The binder covers a mostly helical surface of an SCP2 domain-containing protein, where leucine, valine and phenylalanine side chains lie alongside several arginines. It is a 77-residue minibinder with three helices. All structures and binding outcomes described here come from computation and, however reasonable they seem, have not been measured.

Target sequence: MTEATEQFFASLPARAPEILRTPIGGALRIELSDGHRTEHWLVRMGPGTAEVSQDPEPADAVWYCSVDLFDRLVTGRAQALAALFRNESTYTGNVVLLLAFRRFFPPPPGTRDPRDVAREHVRQKR

Starting binder sequence: SLKEEIEKEFYKLVDEVAEMNAEQLEKALADLLSAQVKTFHAAKATNSKKKRRKALAYIKMLQDVEEKAEKLLEEFQ

Here is the predicted structure of the unmutated complex.
């Protein structure tokens, strides 16, 4: 398990109020493998909340990912849906949880914040 | 181009949500999420790299509008 990945999971509860703004809830299990061992992370999301554990609990969705790919995701060097569409990871279950969870990942380098783009657009109309 | 089409749709949607009340925003958020889910499944069902790239761009745009709509809805609550 990389330091970046551990720091990422530790950051989720504090960041959830800004990231998880809609009434979406459920448990996403993330299984991270290096080819020898698999670590299990459970993220229980709700409105403004994200609880992280490694206990074996039922999940509404499961995301199977390599340790290396996940390290690239948490450091902005890969994108979650792109990796899935290239079959670099596997996802089963409620996709709404993935669409919510991916908001926690940093954008690619040089990407403008969409809130800044929208703010500029509204300002230009007036 | 794809970039120009996506930008045009983005600004159209941003302008629309900017005029919405709370009830309209809640419906818009549900519709935006539904569109993302449908686009995701369509992209997973095809082997076309071109269609998957279009789907990625479209989902990203919908997410950006969704975030704007979410912030606007919070102002009513």
């Amino acid at each position: 398990m990389t330091e970046a990945t551990e720091q990422f999971f530790a950051s989720l509860p504090a960041r959830a109020p800004e990231i998880l703004r809609t009434p979406i809830g459920g448990a996403l299990r993330i299984e991270l493998s290096d080819g020898h061992r698999t670590e299990h992370w459970l993220v229980r999301m709700g409105p403004g909340t994200a609880e992280v554990s490694q206990d074996p609990e039922p999940a509404d969705a499961v995301w199977y990912c390599s340790v290396d790919l996940f390290d690239r995701l948490v450091t902005g060097r890969a994108q979650a849906l792109a990796a899935l569409f290239r079959n670099e990871s596997t996802y089963t279950g409620n996709v709404v949880l993935l669409l919510a969870f991916r908001r926690f990942f940093p954008p690619p380098p040089g990407t403008r914040d969409p809130r800044d783009v929208a703010r500029e657009h509204v300002r230009q109309k007036r | 181009s794809l970039k120009e089409e996506i930008e045009k749709e983005f600004y159209k949607l941003v302008d629309e949500v900017a005029e919405m009340n709370a009830e309209q925003l809640e419906k818009a958020l549900a519709d935006l999420l539904s569109a993302q889910v449908k686009t995701f499944h369509a992209a997973k069902a095809t082997n076309s790299k071109k269609k998957r790239r279009k789907a990625l761009a479209y989902i990203k745009m919908l997410q950006d509008v969704e975030e704007k709509a979410e912030k606007l809805l919070e102002e009513f609550q």

Each candidate is compared with the working design, the best binder so far, which is initially the starting sequence. Substitutions are always in the binder.

## Candidate 1

Problem: What does Q36L/F40M, in helix 2, do to binding?

Solution: The candidate is predicted to bind far more weakly. In the working design, binder F40 rests against target L81, F85 and V95, while Q36 grazes target L99 and R102. The variant cannot be placed reliably. Losing the aromatic ring may undermine hydrophobic packing, but either substitution could be responsible.

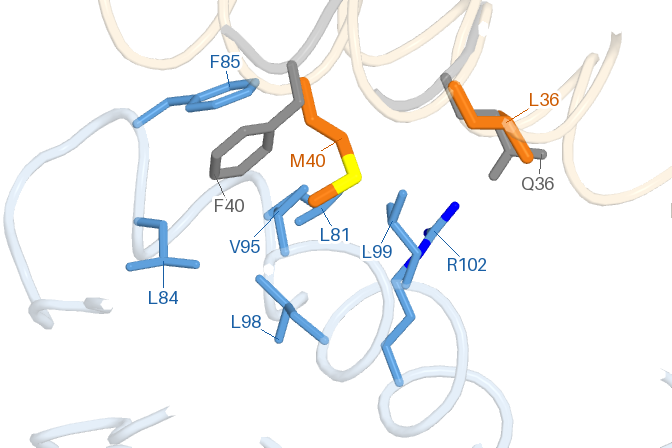
Q36L/F40M laid onto the working design's pose near target L81, F85, V95 and L99, with old side chains gray, new ones orange and target residues blue. Each close-up shows one of several predicted models, with close polar atoms joined by dashes; some don't hold up in repeat predictions, and the text doesn't count them.

## Candidate 2

Problem: How does K44M/D64K, spanning helices 2 and 3, fare?

Solution: The modelled interface improves, and this becomes the working design. Binder position 44 still meets target F85, and position 64 still meets target P114. Elsewhere, binder R52 gains a hydrogen bond to target N87, H41 replaces V37 against target V95, and K71 no longer sits near the like-charged target R21. Uncharged methionine plausibly suits the F85 ring better than lysine, although this pair alone cannot assign the credit.

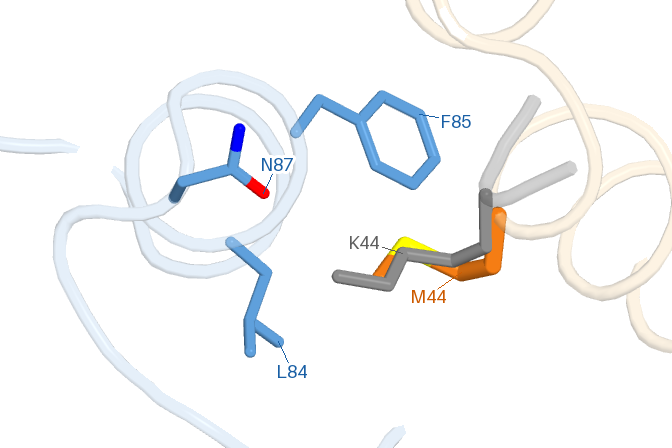
K44M beside target L84, F85 and N87.

## Candidate 3

Problem: Does L33W/E70M, in helices 2 and 3, help or hurt?

Solution: It is expected to hurt. Binder L33 touches target V96, whereas tryptophan also reaches T22, I24, L99, A100 and R103, and the binder shifts. Binder position 70 stays against target R21 but loses its salt bridge to R103. The lost charge pair, the bulky ring or both may outweigh the wider contact.

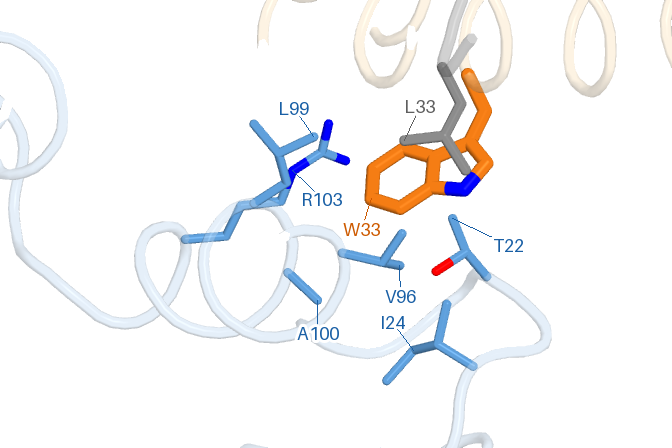
L33W among target T22, I24, V96, L99, A100 and R103.

## Candidate 4

Problem: What follows from Q36W alone, in helix 2?

Solution: The candidate underperforms badly in silico. Glutamine only brushes target L99 and R102, while tryptophan presses against L81, V95 and L99. Binder V37 regains target V95, but binder I59 loses target L81. The large ring may crowd a patch that neighboring side chains already fill.

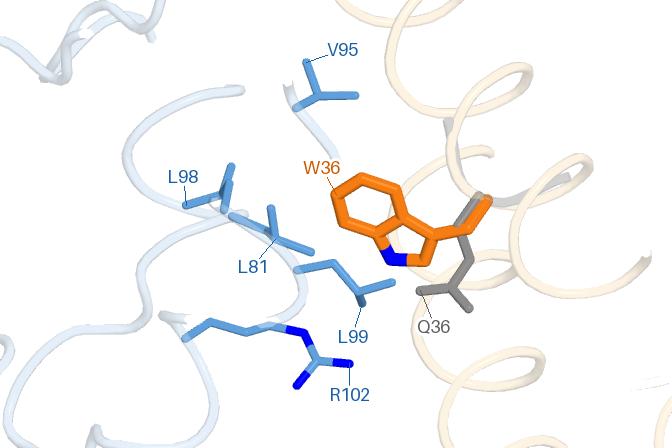
Q36W with target L81, V95, L98, L99 and R102.

## Candidate 5

Problem: How does Q36M/Q63R, in helices 2 and 3, compare?

Solution: The modelled interface deteriorates sharply. The binder adopts a different pose, with M36 against target F85 instead of near L99 and R102. Binder Q63 donates or accepts a hydrogen bond with target R102, but R63 lies against L81 instead. Repulsion between the arginines is a reasonable guess, though the methionine may contribute too.

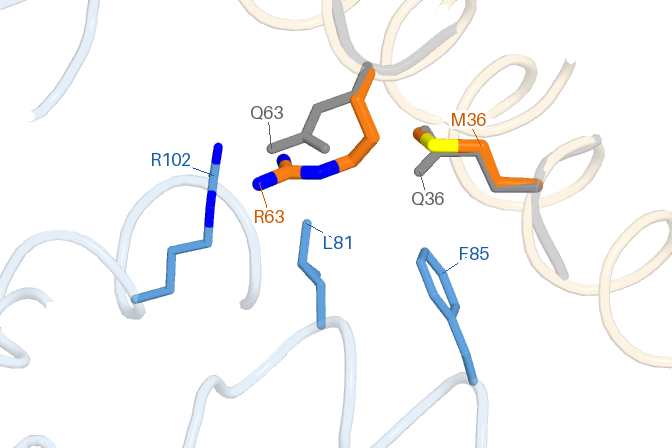
Q36M/Q63R near target L81, F85 and R102, with the earlier binder laid onto the candidate's pose.

## Candidate 6

Problem: What is the effect of Y11P/F40K, in helices 1 and 2?

Solution: Much weaker binding is predicted. Beforehand, binder Y11 touches target H121, and F40 nestles among target L81, F85, V95 and L98; afterward, no dependable pose emerges. Proline can disrupt a helix, and burying a charged lysine is costly, so either could explain the result.

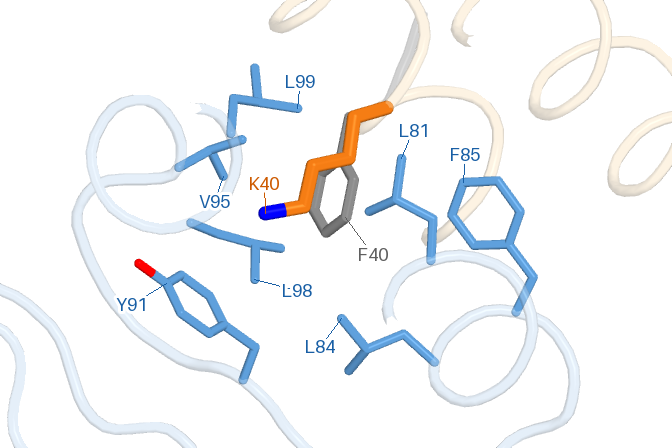
F40K laid onto the working design's pose, near target L81, F85, V95 and L98.

## Candidate 7

Problem: What happens with F40E on its own?

Solution: This substitution is expected to hurt severely. The ring that fits against target L81, F85, V95 and L98 is gone, and the binder has no convincing placement. Here the effect belongs to position 40 alone. Most likely, the nonpolar patch offers a carboxylate nothing in exchange for the water it must shed.

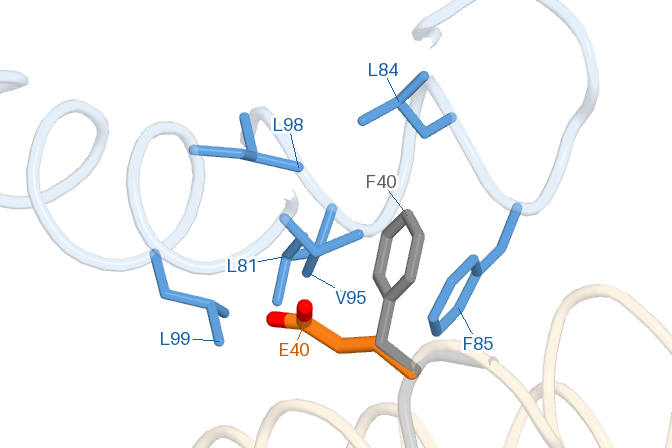
F40E superimposed on the working design's pose, beside target L81, F85, V95 and L98.

## Candidate 8

Problem: Where does Y11N/Q63E, in helices 1 and 3, rank?

Solution: It performs about as well as the working design in silico and is not kept. Binder position 11 loses contact with target H121, while position 63 trades its hydrogen bond with target R102 for a salt bridge. The two effects may each be small, or they may cancel.

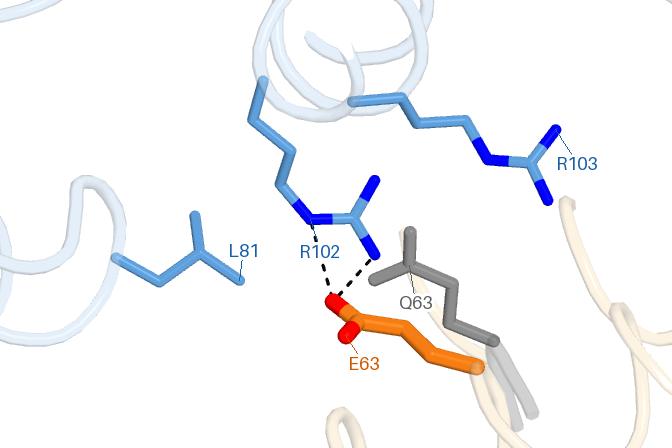
Q63E with target L81, R102 and R103.

## Candidate 9

Problem: How does the interface respond to D15Q/M44F, in helices 1 and 2?

Solution: In the model, it deteriorates greatly. Binder position 15 gives up a hydrogen bond to target H121. F44 meets target F85 as methionine does, but the pose shifts: binder R52 loses its bond to target N87, and F40 exchanges target L98 for L84. New contacts from binder L33 and V37 to target I24 and V95 do not compensate. A rigid ring at 44 may fit less readily than flexible methionine, though its effect is not isolated.

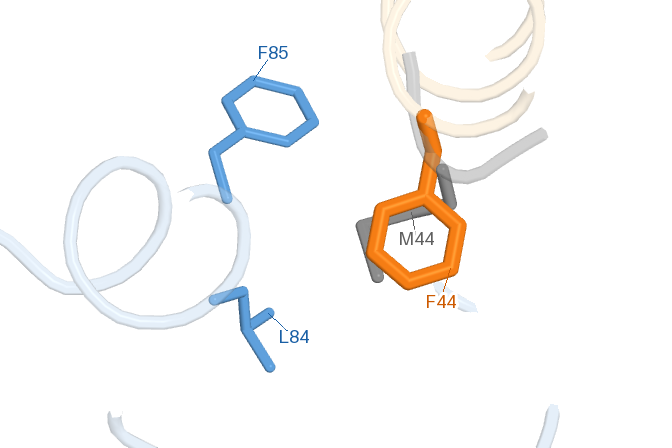
M44F next to target L84 and F85.

## Candidate 10

Problem: What does K60N, in helix 3, do?

Solution: The candidate is predicted to bind more tightly and becomes the working design, retaining K44M/D64K. Binder K60 has no stable partner on the target, whereas asparagine forms a hydrogen bond with target R102. The gain probably reflects that bond, perhaps aided by removing a positive charge near the arginine.

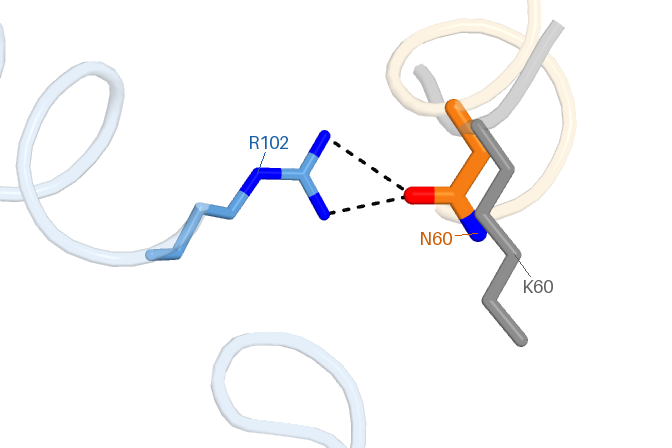
K60N and target R102.

## Candidate 11

Problem: Does K64D, which restores the starting residue in helix 3, alter binding?

Solution: Predicted binding is essentially unchanged, so K64 stays. The lysine has no lasting target contact in the working design, and aspartate only skims target P114. This indifference to charge suggests that K44M supplies most of the benefit of K44M/D64K.

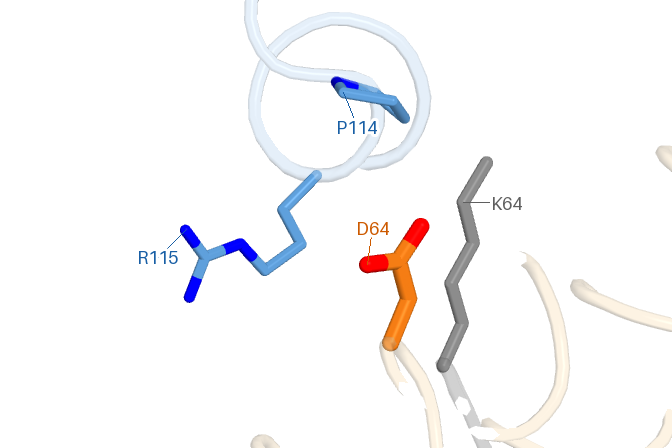
K64D near target P114 and R115.

## Candidate 12

Problem: How does D15E/L56V, in helices 1 and 3, perform?

Solution: The modelled interface holds roughly level, and the working design stands. Neither acidic residue at binder position 15 now engages the target consistently. Valine at 56 preserves leucine's contacts with target L81, A82 and F85, and binder F40 adds target L84. A smaller hydrophobic side chain appears sufficient here.

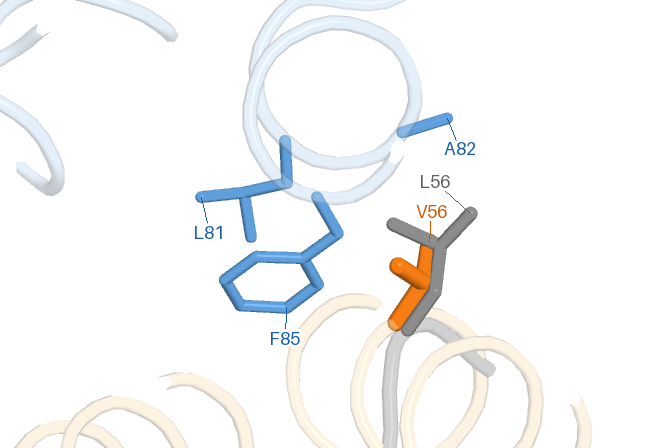
L56V against target L81, A82 and F85.

## Candidate 13

Problem: What comes of Y11S/L72G, in helices 1 and 3?

Solution: The pair is expected neither to help nor to hurt appreciably, and is set aside. Neither binder position keeps a persistent target contact before or after, which may explain why such large reductions in side-chain size are tolerated.

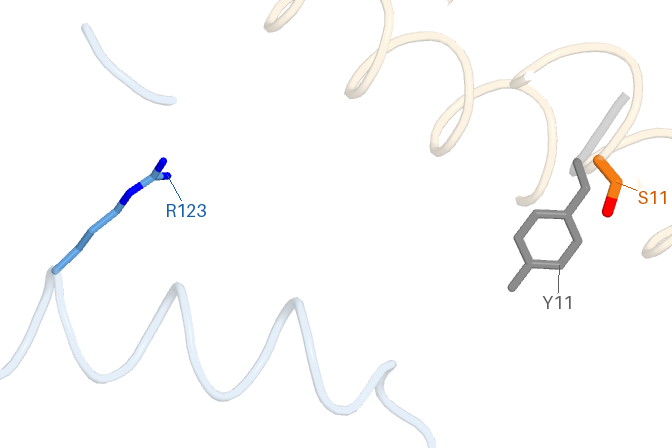
Y11S with target R123.

## Candidate 14

Problem: How does Y11F/E75S, also in helices 1 and 3, compare?

Solution: It roughly ties with the working design in silico and is not adopted. Binder F11 leans on target H121, which Y11 no longer reliably touches, while position 75 remains without a target partner. The added contact seems to be worth little.

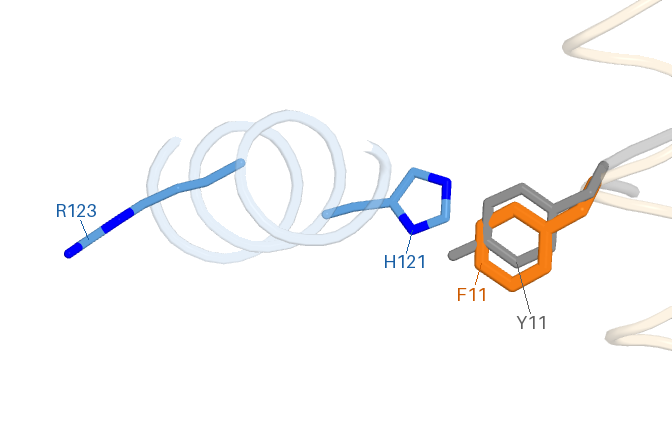
Y11F near target H121 and R123.

## Candidate 15

Problem: What is the outcome of Q63D/K68L, both in helix 3?

Solution: Computed binding stays about the same, so neither substitution is carried forward. Binder position 63 swaps a hydrogen bond to target R102 for a salt bridge to R103. Unlike K68, L68 settles against target P114, R115 and A118. Binder F10 and V37 gain target V117 and V95, respectively, and F40 trades target L98 for L84. The contacts do not explain why this extra packing brings no benefit.

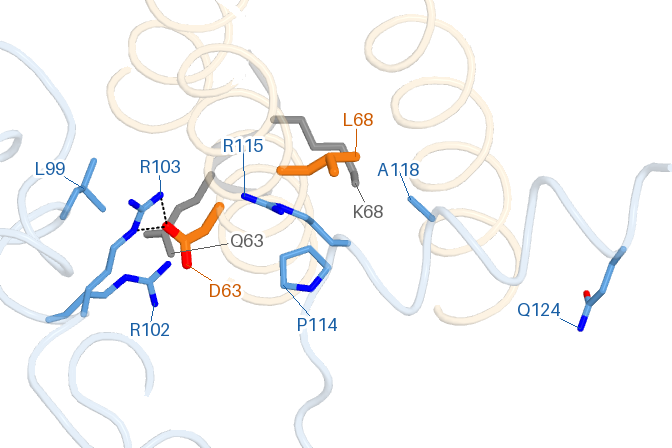
Q63D/K68L with target R102, R103, P114, R115 and A118.

## Candidate 16

Problem: What does L56V/E66Q, within helix 3, do to the interface?

Solution: Little change in binding is predicted, and the working design remains. Binder V56 again covers target L81, A82 and F85. Position 66 loses its salt bridge to target R103 and only glances off T22 and R103. Meanwhile, binder Q63 picks up target R103, and F40 picks up L84. These contacts may compensate, or the bridge may be dispensable because binder E70 also pairs with R103.

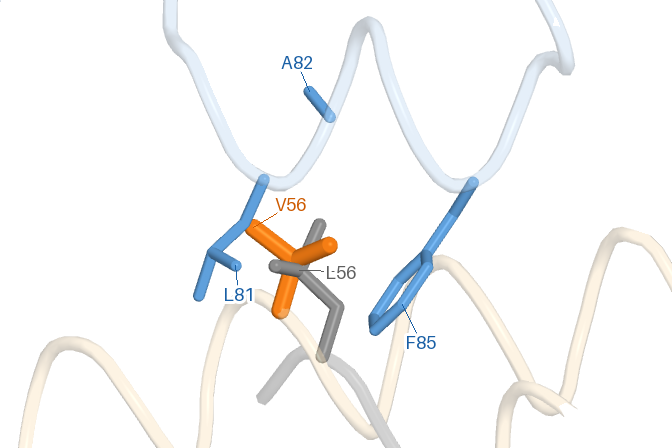
L56V beside target L81, A82 and F85.

## The resulting design

The best design overall is candidate 10, which carries K44M/K60N/D64K and is predicted to bind far more tightly than the start.

Final binder sequence: SLKEEIEKEFYKLVDEVAEMNAEQLEKALADLLSAQVKTFHAAMATNSKKKRRKALAYINMLQKVEEKAEKLLEEFQ

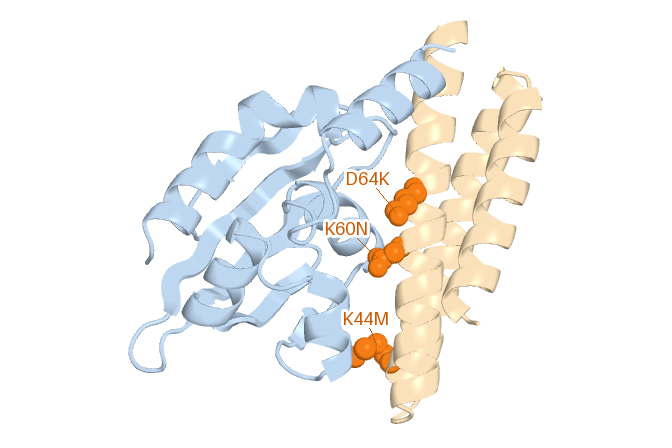
The whole final complex, with the target pale blue, the binder pale orange and the K44M/K60N/D64K side chains as orange spheres.

## What this target wants

The predictions favor a closely fitted hydrophobic center. Phenylalanine at binder position 40 covers target L81, F85, V95 and L98, supported by binder A43, M44, L56 and I59, with L33 on target V96. Methionine appears to suit position 44, and either leucine or valine serves at 56.

Around that center, they favor polar and acidic partners for the target's arginines. Binder N60 and Q63 hydrogen-bond to target R102, E66 and E70 pair with target R103, and E74 pairs with target R21. Position 63 also accepts an acidic residue, and 66 accepts glutamine. Binder R52 secures another edge through the backbone of target F85 and through N87. Binder positions 11, 64, 68, 72 and 75 show some latitude.

The predictions argue most directly against glutamate at 40 and tryptophan at 36. Paired substitutions also cast suspicion on other replacements of F40 or Q36, large rings at 33 or 44, arginine at 63, loss of the charge at 70 and proline in helix 1. Extra contacts alone do not ensure tighter predicted binding, particularly when they come with a shifted pose.